Designing an antibody against an oxidoreductase dimerisation domain

A histidine near the end of a short helix marks our site on the target, a pyridine nucleotide-disulphide oxidoreductase dimerisation domain-containing protein from Actinomycetes. Beside it lie a glycine-rich turn, a charged loop and a second helix with greasy side chains. All structures and outcomes here are computed by a model, and none is measured.

The target sequence: MFTTPELGRVGLSETEALHAGYGIRIATMPVSAIPRARTVGQLDGAWKAVVERGTDRILGAALHGRGSSEVIAVIHMAMLGDVPYQQLRDAVITHPTMAEGLQLLFSDAFLAP

The starting antibody Fv: VH: EVQLQQSGPGLVKPSQTLSLTCAISGDSLSSRNNNWNWIRQSPSRGLEWLGRTFVGNSIYNDYAVSVKSRITINPDTSKNQFSLQLNSVTPEDTAVYYCARPQYGRSGLIYKLKEMVWGQGTMVTVSS VL: QAVVTQPASVSGSPGQSITISCTGTSSDAGLLNYASWYQQHPGKAPKLIIYEVSKRPSGISYRFSGSKSGNTASLTISGLQAEDEANYYCSSRYGGISFGGGTKVTVL

Here is the predicted structure of the unmutated complex.
């Protein structure tokens, strides 16, 4: 039985943030970059997040792929708590998990300048 | 009460640098809820946004394309001020210059514009 | 080139309602989802009177209301008063701040 990868979404899209006048940075990462996804062979999908310039707060995210409906809750809580993206980048998240991918998403490899 | 107080010369000769300063009281330049803008107004062009600085863990400047090659906005956190420099001015740069900052307030998961505070304006004439 | 356009002037008599339009020059109707309106009296800085299409900052009279339909935002001033005579600017927040050309309101 084939299932479509999950979609988790919170906050503003890139376009919505631009229309609202935010200064933004975009993080984009393929799910295949996540160790857990490679281990279980479920590589479809991509994660995208919108970061506000100056404040470094997360304005929104769209996660497509395995476990995204659970991982999005981490971003949702970070947004509620005004947590800047660096705390997710620098967190020690359990390995191997899908949530561990948040460290990579907000790294210099995937967060555009 | 947040107030923006502008200073700087009102007359600048062509080809020289226009320099203005905006002093902030009642708020911090590094406030996480704000960005710091320069806007000008002339009879022929109306209101024209020039750029903004975001002051946080690092500084990021966002400039209007029309002036990007000539403009610099410098935050100075020690004086709680931010400045405008516009190089190589011509008479077309004659305008009233304003500093401005939006006030963002929490709305659900994100902060959204609630209010806009403007400086008093500085008339700058570019003339020989 | 302006991202949004406004009429050059609008007039009305005391007590009447007037409406100022602000129309996007591109097909992206989202440019006006966060439309703002500013009031400016001669010799003074602009003052924000409407943000996010229809929201009023603290201290702004109920007489000012905003709306949007498709690619056009509108500012309505009801119960027109002499002090409403001013220039009114709409703006889009895309790419910084993009102002319209302004509308002079005359109270007859």
């Amino acid at each position: 039985m084939f299932t479509t990868p999950e979609l988790g979404r919170v906050g503003l899209s890139e376009t919505e943030a631009l229309h609202a006048g935010y200064g933004i940075r975009i993080a984009t990462m393929p799910v295949s970059a996540i160790p857990r996804a490679r281990t279980v062979g479920q590589l479809d999908g991509a994660w995208k997040a919108v970061v506000e310039r100056g404040t470094d707060r997360i304005l929104g995210a769209a996660l497509h792929g395995r476990g995204s409906s659970e991982v999005i809750a981490v971003i949702h809580m970070a947004m509620l708590g005004d947590v800047p993206y660096q705390q997710l980048r620098d967190a020690v998240i359990t390995h191997p998990t899908m949530a561990e991918g948040l460290q990579l998403l907000f790294s210099d490899a995937f967060l555009a300048p | 009460e947040v107030q923006l107080q502008q200073s700087g010369p009102g007359l600048v000769k062509p080809s020289q640098t226009l320099s203005l300063t905006c002093a902030i009281s009642g708020d911090s330049l590094s406030s996480r809820n704000n960005n710091w803008n320069w806007i000008r107004q002339s009879p022929s062009r109306g209101l024209e946004w020039l750029g903004r600085t975001f002051v946080g863990n690092s500084i990021y400047n966002d400039y209007a394309v029309s002036v990007k090659s000539r403009i610099t906005i410098n935050p100075d956190t020690s004086k709680n001020q931010f400045s405008l420099q516009l190089n190589s001015v011509t008479p077309e740069d004659t305008a009233v210059y304003y500093c401005a900052r939006p006030q963002y307030g929490r709305s659900g998961l994100i902060y959204k514009l609630k209010e806009m505070v403007w400086g008093q304006g500085t008339m700058v004439t570019v003339s020989s | 080139q302006a991202v949004v356009t406004q009429p050059a002037s609008v007039s009305g008599s005391p007590g009447q309602s007037i409406t100022i339009s602000c129309t996007g020059t591109s097909s992206d109707a989202g440019l006006l989802n966060y439309a703002s309106w500013y009031q400016q009296h001669p010799g003074k800085a602009p003052k924000l009177i409407i943000y996010e299409v229809s929201k009023r900052p603290s201290g702004i009279s109920y007489r000012f209301s905003g709306s949007k339909s498709g690619n056009t935002a509108s500012l309505t001033i009801s119960g027109l008063q002499a002090e409403d005579e001013a220039n009114y600017y709409c703006s889009s927040r895309y790419g910084g701040i993009s102002f319209g050309g302004g509308t002079k309101v005359t109270v007859l």

Antibody residues carry a VH or VL label, and all others belong to the target. Numbering runs sequentially along each chain. Each variant is compared with the parent sequence, meaning the best design so far.

1. VH Arg52 hydrogen-bonds to the Gly21 backbone, VL Leu31 grazes His19, and VL Arg93 rests on Ala20 and bonds to its backbone. Could VH Arg52Leu, VL Leu31Phe and VL Arg93Gly give the antibody a tighter hold? Prediction: no, a far looser one. VL Phe31 packs on His19, but VH Leu52 finds no lasting partner and VL Gly93 hardly reaches the target. Stripping both long side chains from the Ala20–Gly21 turn probably costs more than the new ring supplies.

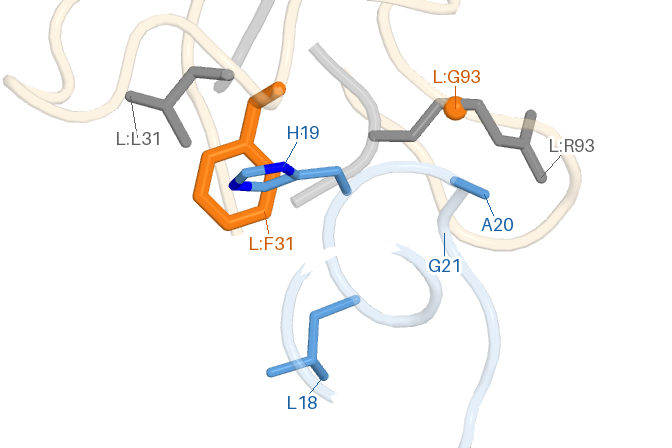
VL Arg93Gly and VL Leu31Phe beside Leu18, His19, Ala20 and Gly21, with old side chains gray, new ones orange and target residues blue. Dashes in these pictures mark polar contacts in a single prediction; the text counts only contacts that most of the models share.

2. In CDR-H3, VH Tyr111 lies against Arg57 and Asp82, hydrogen-bonds to Asp82, and bonds through its backbone to Tyr22. VH Gly56 brushes Gly54, while VL Tyr34 covers His19 and Ala20. Is binding gained or reduced with VH Gly56Tyr, VH Tyr111Glu and VL Tyr34Ile? Prediction: greatly reduced. The model cannot place the antibody reliably, so any explanation is tentative. Two contacting rings are gone, and a glutamate near Asp82 may be repelled.

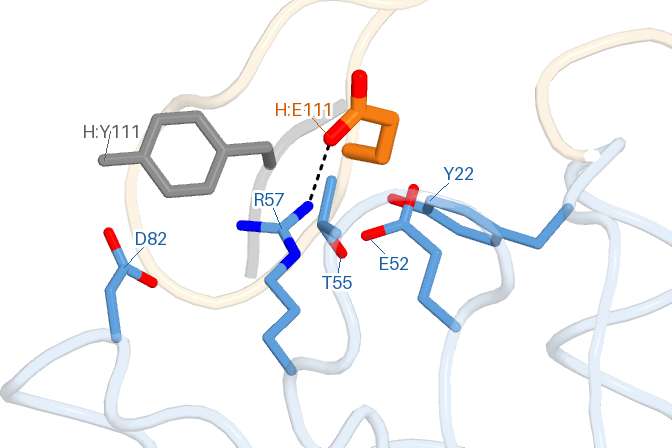
VH Tyr111Glu with Tyr22, Glu52, Thr55, Arg57 and Asp82.

3. VH Tyr60 leans on Arg53, VH Tyr111 spans Arg57 and Asp82, and VL Tyr94 sits against Leu18 and His19. What's the binding outcome of VH Tyr60Glu, VH Tyr111Val and VL Tyr94Phe? Prediction: a large reduction. VH Glu60 forms a salt bridge with Arg53, but the antibody shifts. VH Val111 touches Thr55 instead, VL Phe94 keeps only His19, and VH Arg106 loses its bonds to the Met79 and Leu80 backbone. The salt bridge seems a poor trade for well-seated tyrosines.

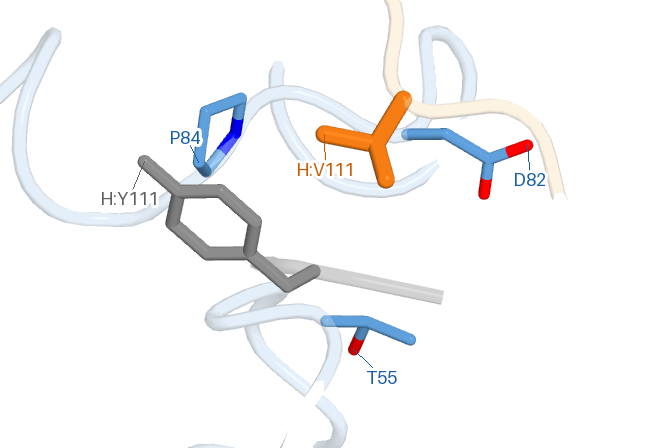
VH Tyr111Val with Thr55, Asp82 and Pro84, the old binder laid onto the new pose.

4. VH Leu109 nestles against His76, Met79 and Leu80 on the second helix, while VL Leu31 skims His19. Is the variant with VH Leu109Phe and VL Leu31Ser a stronger or weaker binder than the parent sequence? Prediction: much weaker, with no trustworthy binding geometry. The ring may be too bulky for that patch, although the serine could also contribute.

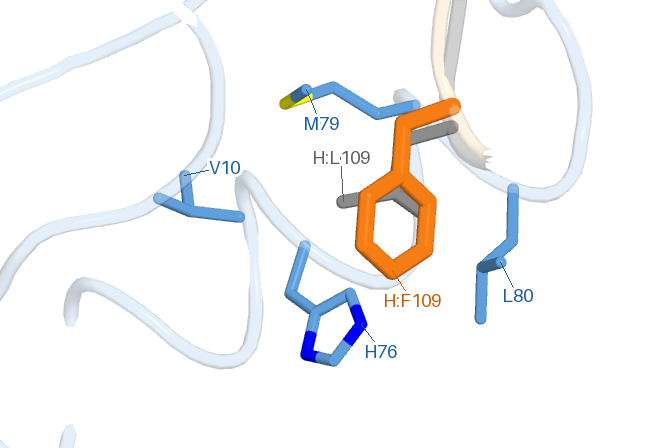
VH Leu109Phe with Val10, His76, Met79 and Leu80.

5. VH Arg32 sits close to the like-charged Arg57, and VL Tyr34 lies over His19 and Ala20. How would binding shift if the antibody took on VH Arg32Gly and VL Tyr34Trp? Prediction: it would likely weaken. VH Gly32 makes a backbone hydrogen bond with Thr55, and VL Trp34 keeps the tyrosine's partners. Removing a possible repulsion looks helpful, so the contacts don't explain the decline.

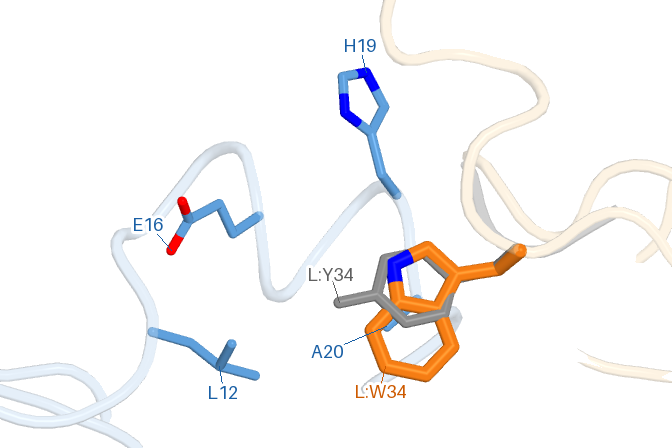
VL Tyr34Trp with Leu12, Glu16, His19 and Ala20.

6. VH Phe54 rests on Gly23 and Arg53. VH Arg106 pairs with Asp82 and bonds to the Met79 and Leu80 backbone, while VL Arg93 engages Ala20. Could VH Phe54Leu, VH Arg106Lys and VL Arg93Tyr tighten the hold? Prediction: yes, a tighter hold, and all three swaps enter the parent sequence. VH Lys106 preserves the arginine's interactions, VL Tyr93 lies on Gly21, and VH Leu54 meets Gly54 and Thr55. VH Asn57 and VH Ser58 gain backbone bonds to Gly54, and VH Tyr60 reaches Gly23. The smaller leucine may let CDR-H2 settle against the target loop, though no swap can be credited alone.

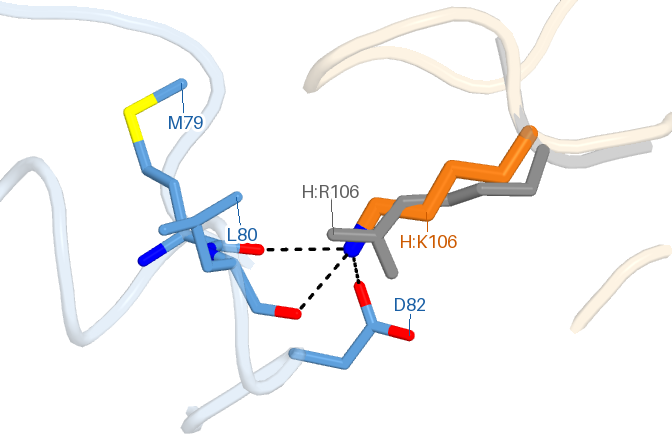
VH Arg106Lys with Met79, Leu80 and Asp82.

7. VH Leu54 now touches Gly54 and Thr55, and VH Tyr111 still engages Tyr22, Arg57 and Asp82. Do VH Leu54Glu and VH Tyr111Asn bring a gain or a reduction in binding? Prediction: a reduction. VH Asn111 retains only the backbone bond to Tyr22, and VH Glu54 moves against Arg53. VH Asp62 gains a salt bridge with Arg53, but CDR-H2 loses its backbone bonds to Gly54. That loss and the missing ring probably outweigh the new charge pair.

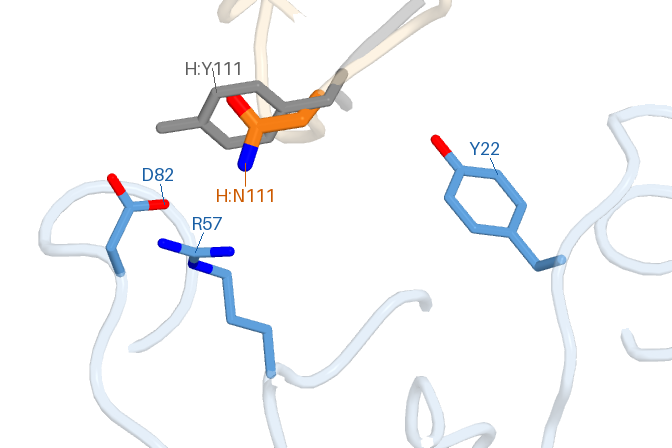
VH Tyr111Asn with Tyr22, Arg57 and Asp82.

8. VH Gly56 and VL Leu31 make only glancing contact, with Gly54 and His19 respectively. What's the binding outcome of VH Gly56Ser and VL Leu31Ile? Prediction: no meaningful shift, so the parent sequence stays. VH Ser56 and VH Asn57 pack on Thr55, while VL Ile31 remains peripheral. VH Ile110 slips off Tyr22 and Leu59, and VL Gly30 loses its backbone bond to His19. Modest gains and losses appear to cancel.

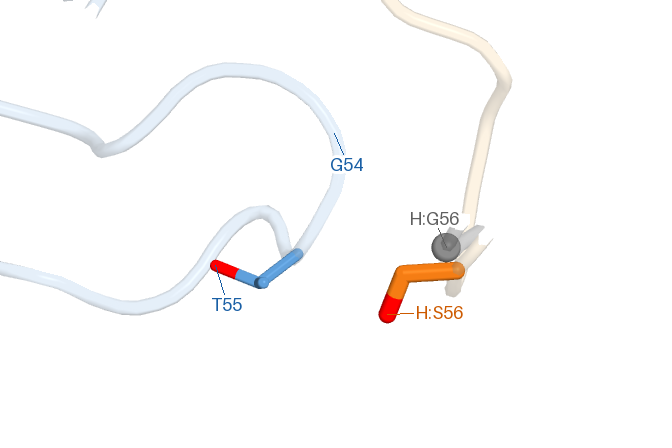
VH Gly56Ser with Gly54 and Thr55.

9. VH Ser58 bonds backbone to backbone with Gly54, VH Tyr60 covers Gly23 and Arg53, and VH Ile110 fits against Leu12, Tyr22 and Leu59. Do VH Ser58Gln, VH Tyr60Leu and VH Ile110Val make a stronger or weaker binder? Prediction: a far weaker one. VH Gln58 disengages, VH Leu60 keeps only Arg53, and VH Val110 keeps only Leu59. VH Asn57 also lets go of Gly54. The likely cause is looser packing in both CDR-H2 and CDR-H3.

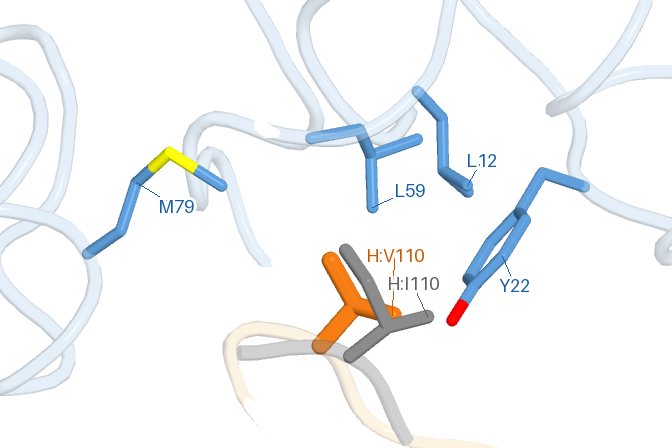
VH Ile110Val with Leu12, Tyr22, Leu59 and Met79.

10. In CDR-L3, VL Tyr93 lies on Gly21, and VL Gly95 shares a backbone hydrogen bond with Leu18. How would binding shift with VL Tyr93Asp and VL Gly95Tyr? Prediction: it would likely weaken. VL Asp93 touches Ala20 instead, VL Tyr95 has no stable contact, and the VL Gly30 bond to His19 disappears. Aspartate has no broad face to lay on Gly21, and the loop may need glycine's flexibility to reach Leu18.

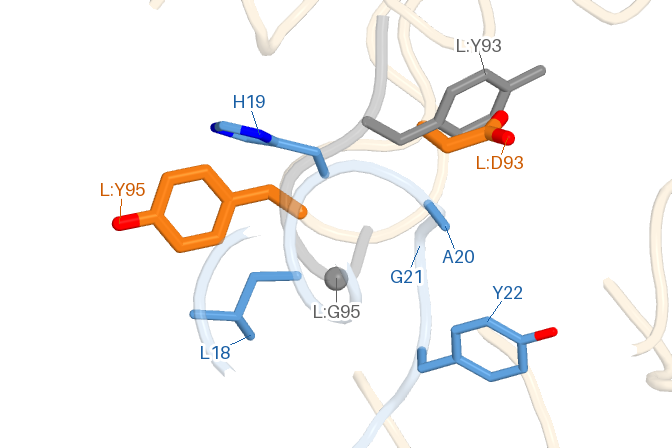
VL Tyr93Asp and VL Gly95Tyr with Leu18, His19, Ala20, Gly21 and Tyr22.

11. VH Ser58 holds Gly54, VH Lys106 engages Met79, Leu80 and Asp82, and VH Ile110 occupies the hydrophobic patch around Leu12. Could VH Ser58Glu, VH Lys106Arg and VH Ile110Arg give a tighter hold? Prediction: no, a much looser hold. VH Arg106 keeps the lysine's bonds and adds packing on Leu80, making it the least likely culprit. VH Glu58 only grazes Gly54, and VH Arg110 settles on nothing, probably because a long charged side chain suits that greasy surface poorly.

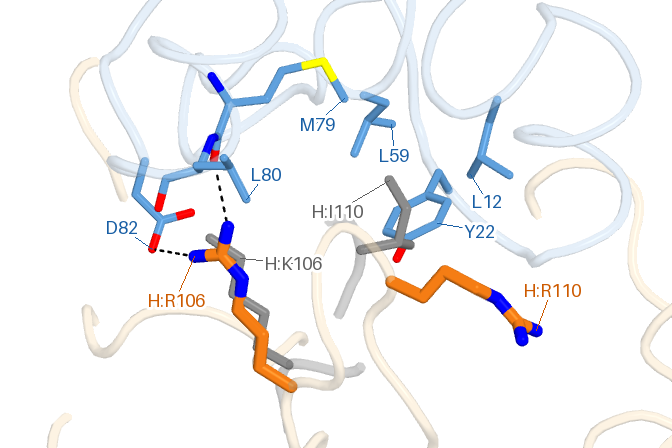
VH Lys106Arg and VH Ile110Arg with Leu12, Tyr22, Leu59, Met79, Leu80 and Asp82.

12. VH Ser58 meets Gly54 through its backbone, and VH Tyr60 rests on Gly23 and Arg53. Is binding gained or reduced with VH Ser58Thr and VH Tyr60Phe? Prediction: neither; it's essentially unchanged, and the parent sequence stands. Both new residues reproduce the old contacts. This suggests that VH position 58 accepts another small side chain, and that VH position 60 uses its ring more than its hydroxyl.

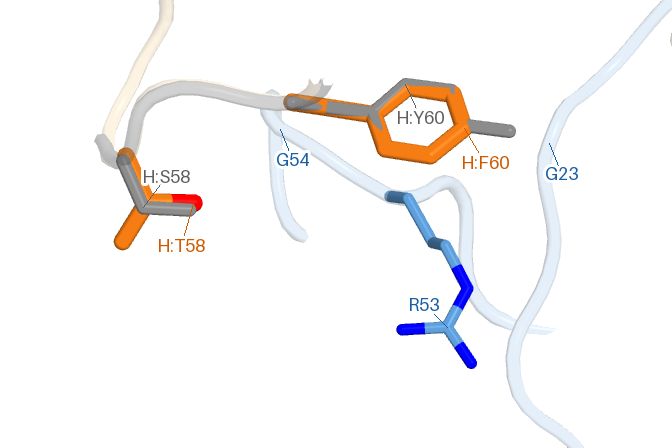
VH Tyr60Phe and VH Ser58Thr with Gly23, Arg53 and Gly54.

13. VL Gly30 and VL Gly95 make backbone hydrogen bonds to His19 and Leu18 respectively. What's the binding outcome of VL Gly30Arg and VL Gly95Asp? Prediction: a steep reduction. Both bonds vanish, as VL Arg30 turns to Thr15 and VL Asp95 finds no regular partner. VL Asp28 also loses His19, although VL Tyr93 now touches it. Added side chains probably keep these loops from wrapping the helix end closely.

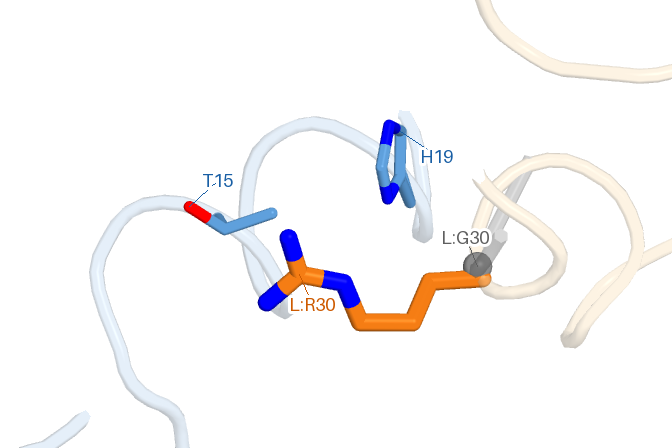
VL Gly30Arg with Thr15 and His19.

14. VH Arg52 bonds to the Gly21 backbone, while VL Tyr34 and VL Tyr94 flank His19, also touching Ala20 and Leu18 respectively. Is a variant with VH Arg52Pro, VL Tyr34Leu and VL Tyr94His stronger or weaker than the parent sequence? Prediction: far weaker, and its position on the target is uncertain. Proline cannot donate the arginine's hydrogen bond and may distort CDR-H2, while the smaller VL side chains may cover His19 less well.

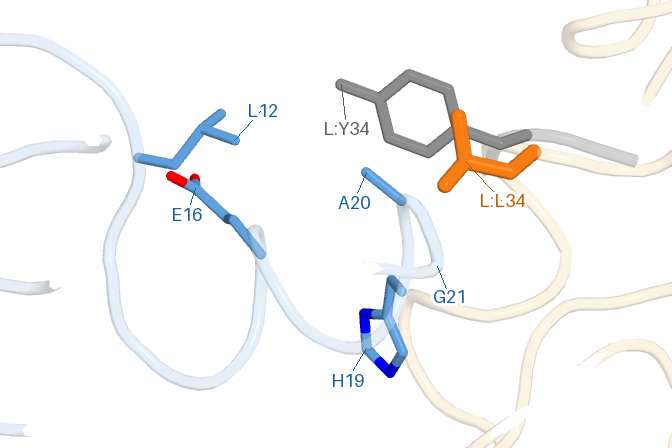
VL Tyr34Leu with Leu12, Glu16, His19, Ala20 and Gly21, the variant laid onto the earlier design's pose.

15. VH Pro102 in CDR-H3 has no consistent target contact, while VH Leu109 sits on His76, Met79 and Leu80. How would binding shift with VH Pro102Leu and VH Leu109Ile? Prediction: it would probably strengthen, and both swaps join the parent sequence. VH Leu102 still has no regular partner, and VH Ile109 keeps the same patch. The changes lie elsewhere: VH Tyr104 now bonds to the Gly21 backbone and packs on Tyr22, and VH Arg32 meets Thr55. VH Lys106 gives up its bond to Met79, and VH Ile110 leaves Tyr22 and Leu59. The pair may reshape CDR-H3 to bring VH Tyr104 in, but their separate roles are unresolved.

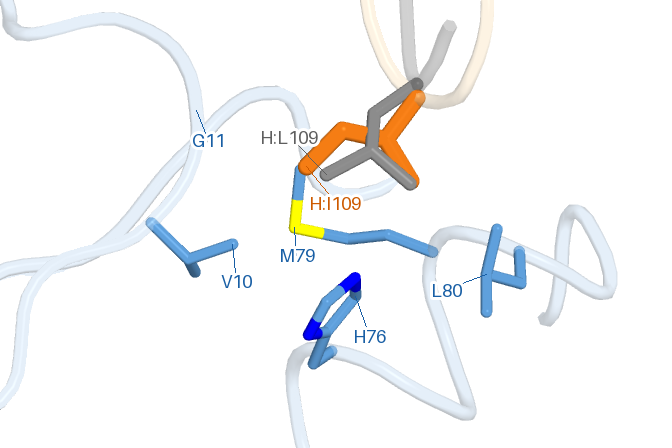
VH Leu109Ile with Val10, Gly11, His76, Met79 and Leu80.

The best design overall carries VH Phe54Leu, VH Pro102Leu, VH Arg106Lys, VH Leu109Ile and VL Arg93Tyr. It is predicted to bind far better than the start, with a confidently modelled interface.

Its sequence: VH: EVQLQQSGPGLVKPSQTLSLTCAISGDSLSSRNNNWNWIRQSPSRGLEWLGRTLVGNSIYNDYAVSVKSRITINPDTSKNQFSLQLNSVTPEDTAVYYCARLQYGKSGIIYKLKEMVWGQGTMVTVSS VL: QAVVTQPASVSGSPGQSITISCTGTSSDAGLLNYASWYQQHPGKAPKLIIYEVSKRPSGISYRFSGSKSGNTASLTISGLQAEDEANYYCSSYYGGISFGGGTKVTVL

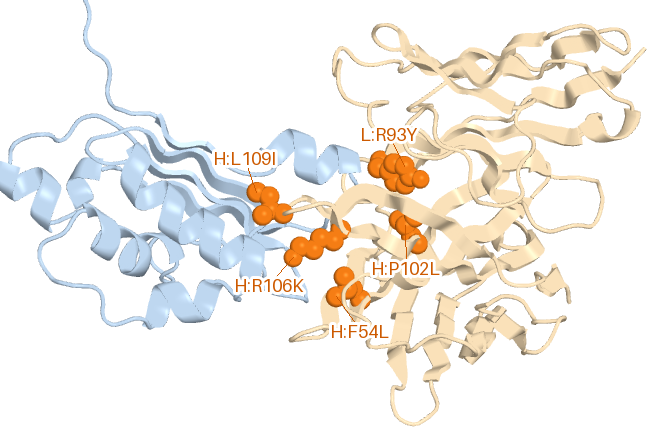
The whole final complex, with the target pale blue, the binder pale orange and side chains that differ from the start as orange spheres.

So what does this target want? Since the swaps come in groups, these preferences are inferences. Around Leu18, His19 and Ala20, the predictions favor tyrosines at VL 34 and VL 94, a hydrogen-bonding VL Asp28, and glycines at VL 30 and VL 95 that let the backbone approach. At the neighboring turn, they favor VL Tyr93 lying on Gly21, with VH Arg52 and VH Tyr104 bonding to exposed backbone.

Along the loop from Arg53 to Arg57, the predictions favor leucine at VH 54, serine or threonine at VH 58 and an aromatic ring at VH 60, with CDR-H2 bonded to the Gly54 backbone. In CDR-H3, they favor branched aliphatic side chains at VH 109 and VH 110 for the Met79–Leu80 and Leu12 patches, a positive charge at VH 106 for Asp82, and VH Tyr111 between Arg57 and Asp82.

The predictions argue against giving up those rings for smaller or acidic residues, even when a salt bridge to Arg53 appears. They also disfavor side chains on the two VL glycines, long residues at VH 58, extra bulk at VH 109, and shortening or charging VH 110.